Engineer: The target is the TOPRIM domain protein from Aciduliprofundum.

Target sequence: MNNFGISRESLDKVYQILDEMKADNENIPILVEGKRDKKALQELGFEGDIIILNSGHTLANIADWISEKHKKIIILTDWDKKGSYLAGRLFNLLRGNDVVCNMEYRRKLGFYLGSHISTVEELSMLSEKVI

Starting minibinder: MSKYYEFSKKVAEKFVKENKGEIDIELLDVIEEEDDIIVILSADGKRATVIFTKEEIDTMIKKNSSNFFYIQLKTAVFIALGGGDYTLN

In silico complex, binder last:
Amino acid sequence: MNNFGISRESLDKVYQILDEMKADNENIPILVEGKRDKKALQELGFEGDIIILNSGHTLANIADWISEKHKKIIILTDWDKKGSYLAGRLFNLLRGNDVVCNMEYRRKLGFYLGSHISTVEELSMLSEKVI
Amino acid sequence: MSKYYEFSKKVAEKFVKENKGEIDIELLDVIEEEDDIIVILSADGKRATVIFTKEEIDTMIKKNSSNFFYIQLKTAVFIALGGGDYTLN
Repeated sequence: MNNFGISRESLDKVYQILDEMKADNENIPILVEGKRDKKALQELGFEGDIIILNSGHTLANIADWISEKHKKIIILTDWDKKGSYLAGRLFNLLRGNDVVCNMEYRRKLGFYLGSHISTVEELSMLSEKVI
Repeated sequence: MSKYYEFSKKVAEKFVKENKGEIDIELLDVIEEEDDIIVILSADGKRATVIFTKEEIDTMIKKNSSNFFYIQLKTAVFIALGGGDYTLN
């Protein structure tokens, strides 16, 4: 068993998902809840745009701003009650502004990691120091 | 009834029971297809639909964990409710 109690097979899937998401992030922004979530993704090697929800702006204003600059977005909020609310709310707002929303990474990561972590910030535990 | 149907119905019924409150939430149906289970809820008269693959359900059964199931249901309910008028507790 690894440090997280996650099977090696699941962990291999998670690293594959992260690699695919990193590739998409080159041209598609990722939407996260806060600064610690953004930092966690940057520590994992994400180099594209990462937009923070907890920025002092309303969700509607953030969705409007995204729609002016982007046609695609990856929604990656925490795997808890608040994160699920934010994901649903943002999906509706962004879709209403003709932005294509991807929640498949959130779904897949939640599937493999859901019993071990509940926040995007916790993904930093998968950094390169932990093989 | 298959293990996929029985697991999904049991978890969905528990989810509905645990989330009864200011939202009128009900389990409308659980439909088994060849590779998938479809769960249909009503939240304040609005439909929320979630599809799980049988592979996903197998994994949840083996791990004895419904957390993934719950997260997908919560997200679908919030989408169905629309404008953020409601909060699940």

Analyst: All structures and outcomes here are computed predictions about the binding interface, not measurements.

Engineer: What happens with Glu56Lys in the binder's second helix and Gln72Glu in its third?

Analyst: The pair is predicted to weaken binding greatly. Lys56 still rests against target Phe111 but loses the salt bridge Glu56 makes to target Arg107. Glu72 forms its own bridge to that arginine, while binder Ile51 and Phe68 lose contact with it. Relocating the negative charge apparently does not compensate, though the substitutions cannot be judged separately.

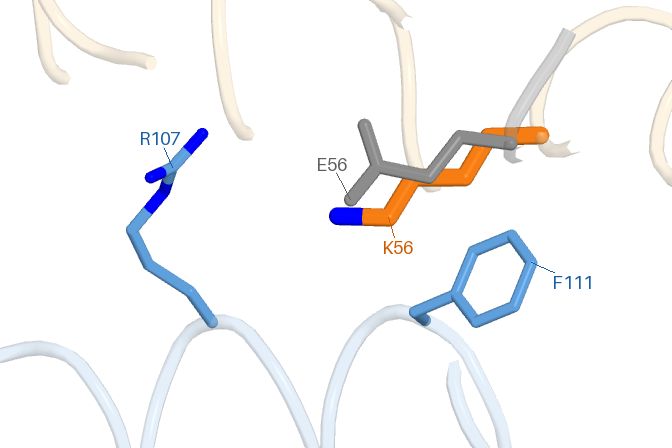
Glu56Lys beside target Arg107 and Phe111, with the old side chain gray, the new one orange and target residues blue. Throughout, dashed lines are the polar contacts of just the one model drawn; the text counts only contacts that most of the models share.

Engineer: And Ile79Leu, in the third helix?

Analyst: That is expected to be a much weaker binder. Leucine still meets target Gly88 and Phe91, but its backbone loses the hydrogen bond to target Asn92. The side chains are equally large, so the different branching may seat the helix less well.

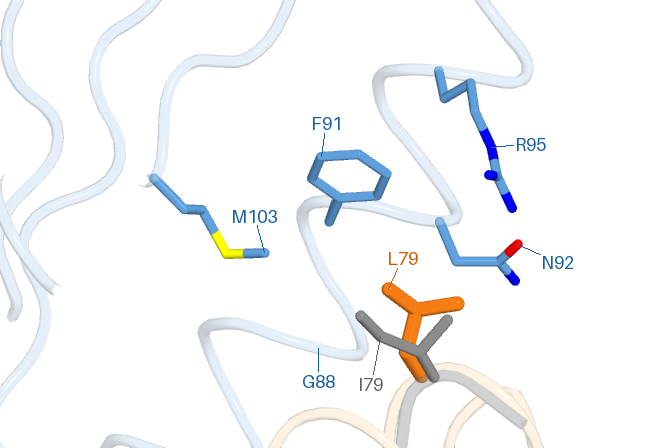
Ile79Leu with target Gly88, Phe91 and Asn92.

Engineer: What about Phe52Gln in the third strand, with Phe68Glu in the third helix?

Analyst: Together they are expected to hurt. The binder adopts a different pose, with both new residues against target Phe111. Gln52 replaces a ring that only grazes target Arg107, whereas Glu68 replaces one lying against both Arg107 and Phe111. Losing that broad nonpolar surface may matter, but the paired change and altered pose obscure the cause.

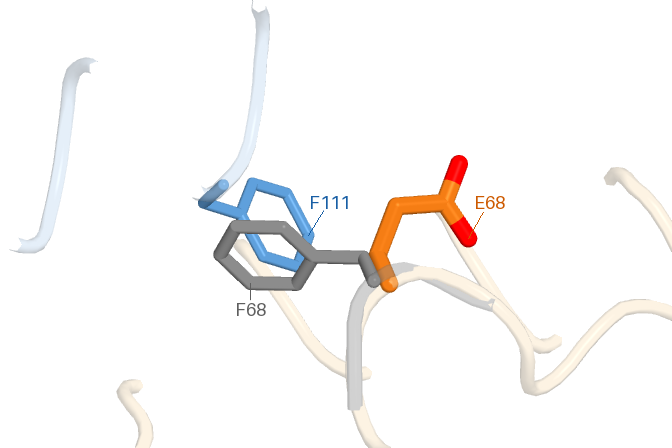
Phe68Glu near target Phe111, with the old binder laid onto the new pose.

Engineer: How does Glu56Phe do with Thr75Gln, in the third helix?

Analyst: This step is expected to reduce affinity sharply. No reliable binding arrangement emerges, so the new contacts are unknown. It removes the acid that pairs with target Arg107 and the threonine that hydrogen-bonds to target Arg106, and either could contribute.

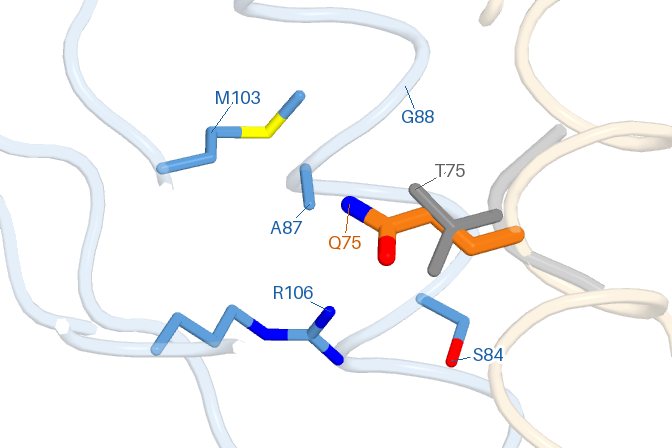
Thr75Gln near target Ser84, Met103 and Arg106, with the variant laid onto the earlier design's pose.

Engineer: Suppose the only substitution is Phe68Trp?

Analyst: It is predicted to weaken binding substantially. Tryptophan keeps the contacts with target Arg107 and Phe111, reaches target Gly110 and hydrogen-bonds to the Arg107 backbone. Those additions do not explain the result, although the larger ring may be awkward to accommodate.

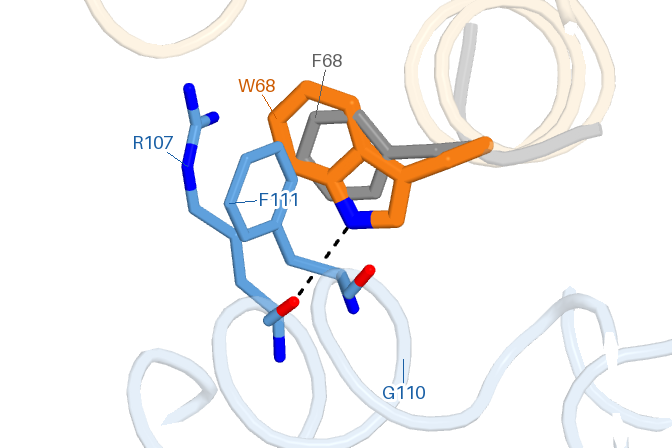
Phe68Trp with target Arg107, Gly110 and Phe111.

Engineer: What do Thr59Leu, in the second helix, and Gln72Leu do?

Analyst: They are expected to hurt badly. Leu59 touches target Phe111 as threonine does, and Leu72 presses against target Arg107, which glutamine only brushes. Extra nonpolar bulk might crowd this patch, but the contacts show no clear cause, and neither substitution is isolated.

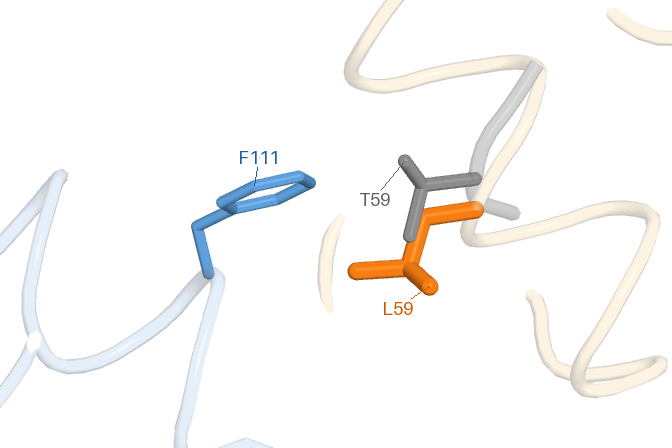
Thr59Leu beside target Phe111.

Engineer: And Phe68Leu?

Analyst: Expect a far weaker binder, one the prediction cannot place with any certainty. Leucine is hydrophobic but lacks the flat face that phenylalanine offers target Arg107 and Phe111. With the tryptophan result, this suggests that both ring shape and size matter.

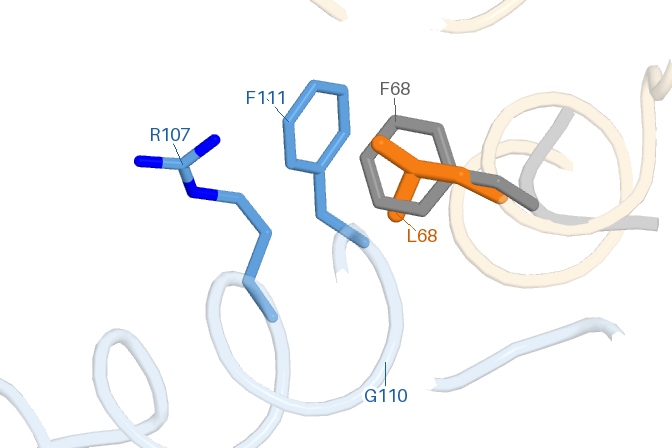
Phe68Leu with target Arg107, Gly110 and Phe111.

Engineer: What comes of Phe52Met with Phe78His, in the third helix?

Analyst: Predicted binding is about unchanged, so the starting design remains the incumbent. Met52 skims target Arg107, and His78 lies against target Ser84 and Tyr85, much like the residues they replace. Elsewhere, binder Ile71 loses target Trp79 and Asp80, and binder Thr75 loses its hydrogen bond to Arg106.

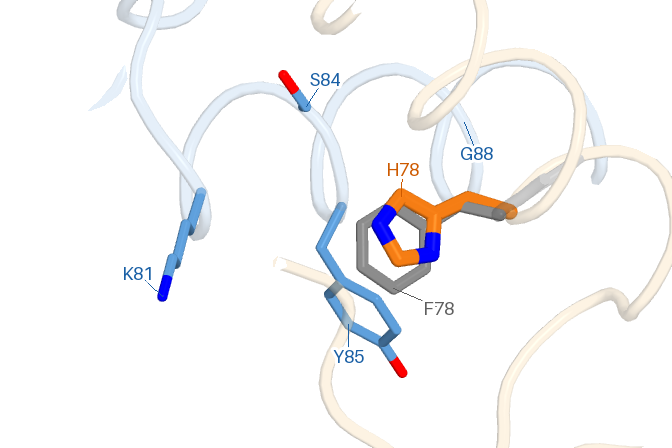
Phe78His with target Lys81, Ser84, Tyr85 and Gly88.

Engineer: How about Glu56Ile by itself?

Analyst: A large reduction in affinity is expected. Isoleucine keeps the contact with target Phe111 but cannot form the salt bridge to Arg107, and the backbone of binder Ile51 loses its hydrogen bond to that arginine too. New contacts, including binder Glu22 with target Lys81, do not make up for it. Every replacement of Glu56 so far fares poorly, which points to its charge being important.

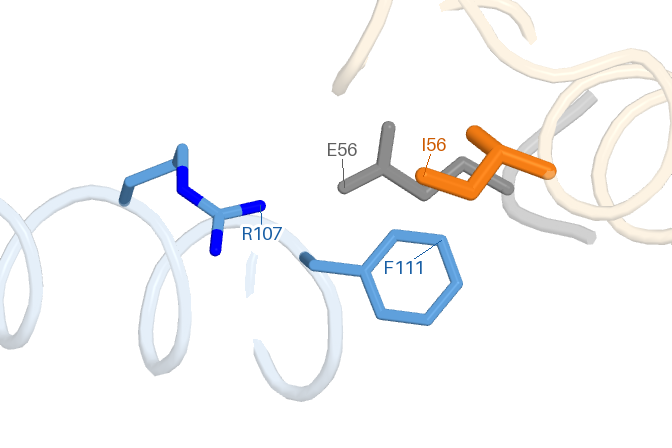
Glu56Ile beside target Arg107 and Phe111.

Engineer: What does Gly84Leu do, in the loop after the binder's third helix?

Analyst: It is predicted to weaken binding. The glycine lightly touches target Tyr85 and Arg89, while leucine finds no lasting partner, although the backbone of binder Gly83 gains a hydrogen bond to Tyr85. The loop may need a backbone shape that glycine adopts more easily.

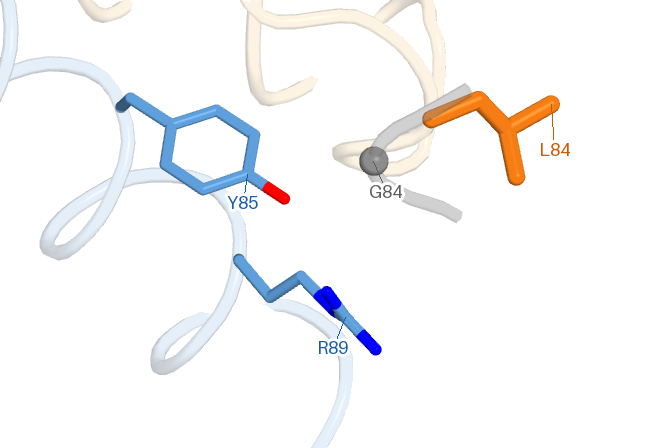
Gly84Leu near target Tyr85 and Arg89.

Engineer: And Gln72Arg alone?

Analyst: It is expected to hurt severely, and no dependable model of the complex results. Gln72 sits just beside target Arg107, so charge repulsion is conceivable. However, the designs carrying glutamate or leucine here also fare badly, with other substitutions present, so charge may not be the whole explanation.

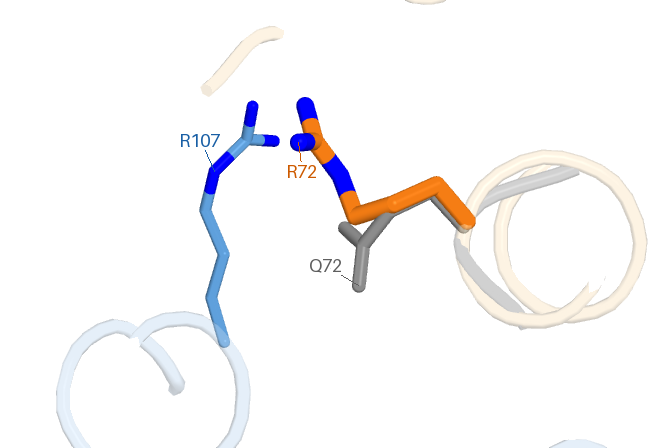
Gln72Arg near target Arg107, with the variant laid onto the earlier design's pose.

Engineer: What about Lys63Gly, in the second helix, with Ile79Phe?

Analyst: That combination is expected to be a much weaker binder, with its position on the target unresolved. Lys63 has only a glancing contact with target Ser10, but glycine can destabilize a helix. Phenylalanine may also fit poorly where Ile79 meets target Gly88 and Phe91. Either could be responsible.

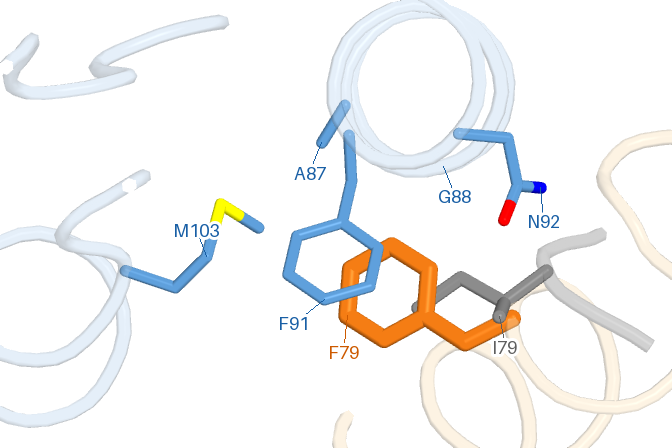
Ile79Phe with target Gly88, Phe91 and Asn92.

Engineer: How do Phe78Ile and Ile79Val fare together?

Analyst: They are predicted to weaken binding markedly. Ile78 keeps target Tyr85 but trades Ser84 for Gly88. Val79 retains the contacts with target Gly88 and Phe91, and the backbone hydrogen bond to Asn92. So much survives that the cause is unclear, though smaller side chains may cover this target helix less fully.

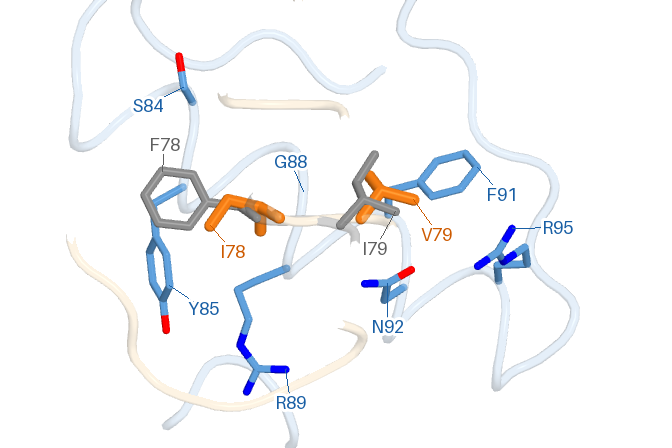
Phe78Ile and Ile79Val with target Ser84, Tyr85, Gly88, Phe91 and Asn92.

Engineer: What about Phe78His on its own?

Analyst: It is expected to enhance affinity, and this design becomes the incumbent. Histidine keeps phenylalanine's contacts with target Ser84 and Tyr85. A smaller, more polar ring may suit those hydroxyl-bearing residues, although no new contact accounts for the gain. Binder Ile71 loses target Asp80, as in several unfavorable steps, so that loss seems a poor guide. The earlier neutral pairing suggests that Phe52Met offsets the benefit.

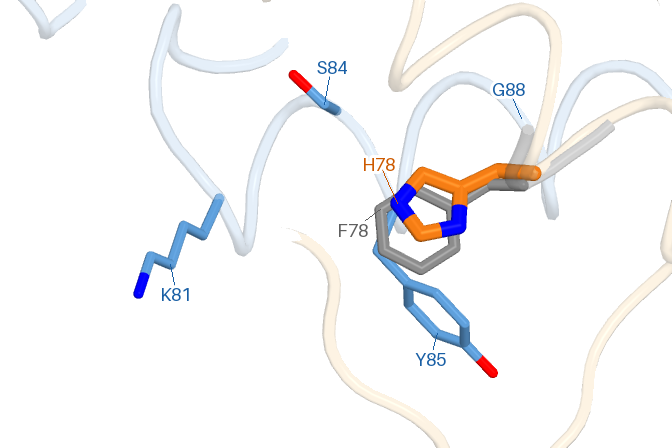
Phe78His with target Lys81, Ser84, Tyr85 and Gly88.

Engineer: Keeping His78, what do Ile71Ser and Lys74Thr do in the third helix?

Analyst: The pair is predicted to strengthen binding, and both join the incumbent. Ser71 gives up isoleucine's contact with target Trp79 and hydrogen-bonds to target Ser84 and Arg106. Thr74 keeps lysine's contact with Ser84 and adds target Tyr85. Binder Glu22 also gains a salt bridge to target Lys81, and binder Lys63 and Ser65 reach target Ser115. In exchange, binder Thr75 loses its bond to Arg106, and His78 loses Ser84. Short hydroxyl side chains plausibly fit this polar patch better, but neither substitution can take the credit alone.

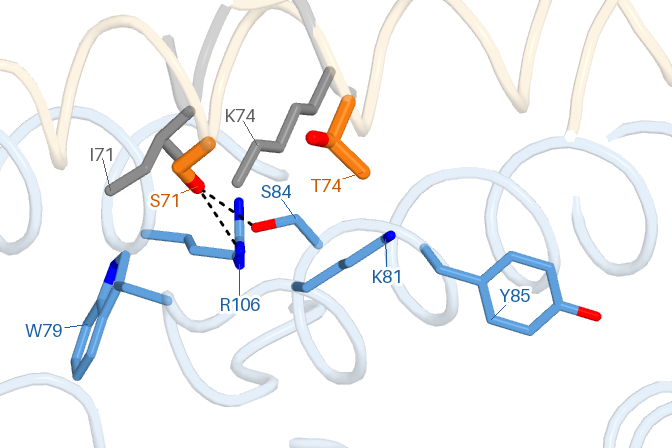
Ile71Ser and Lys74Thr with target Trp79, Ser84, Tyr85 and Arg106.

Engineer: And Asn19Glu in the binder's first helix, with Asp58Glu in its second?

Analyst: Expected affinity stays about level, so neither is carried forward. Glu19 turns a faint contact with target Lys81 into a salt bridge, while position 58 has no consistent target partner before or after. Binder Glu22 already pairs with that lysine, so another acid may add little.

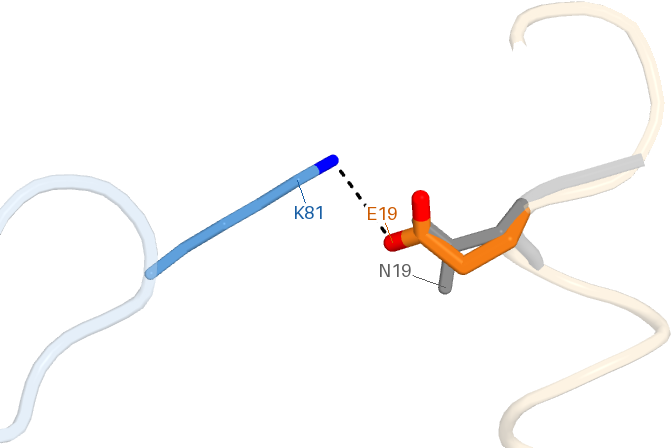
Asn19Glu beside target Lys81.

Engineer: Which design is best overall?

Analyst: The incumbent, carrying Ile71Ser, Lys74Thr and Phe78His. It is expected to be a far stronger binder than the starting design, and its interface is predicted with confidence.

Final sequence: MSKYYEFSKKVAEKFVKENKGEIDIELLDVIEEEDDIIVILSADGKRATVIFTKEEIDTMIKKNSSNFFYSQLTTAVHIALGGGDYTLN

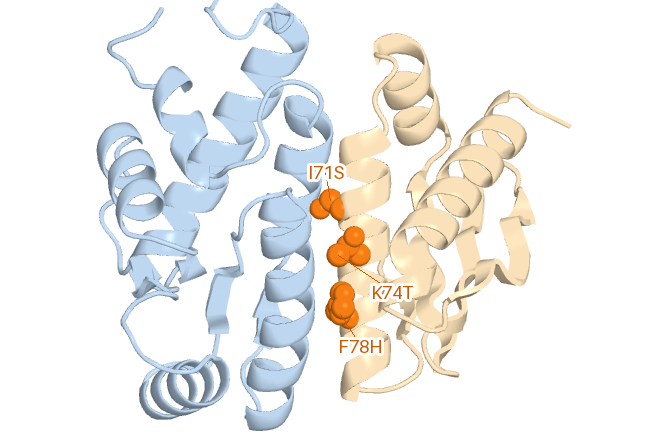
The whole final complex, with the target pale blue, the binder pale orange and side chains that differ from the start as orange spheres.

Engineer: So what does this target want from a binder?

Analyst: Around target Arg107 and Phe111, the predictions favor an acid at binder position 56 and phenylalanine at 68, with Thr59 and Gln72 left in place. Against target Gly88 and Phe91 they favor isoleucine at 79, whose backbone hydrogen-bonds to Asn92.

Near target Ser84, Tyr85 and Arg106, they favor compact polar side chains: Ser71 and Thr74 as a pair, and a histidine ring at 78. In the final model, binder Thr75 hydrogen-bonds to the Ser84 backbone and touches target Ala87 and Met103. Binder Glu22, Asn67 and Tyr86 extend the interface to target Lys81, Gly114 and Phe91, respectively, though none is varied here.

The predictions argue against removing the charge at binder position 56, resizing the side chain at 68, putting arginine at 72, or placing leucine at 79 or 84. An added hydrogen bond or salt bridge is not enough by itself to improve predicted binding.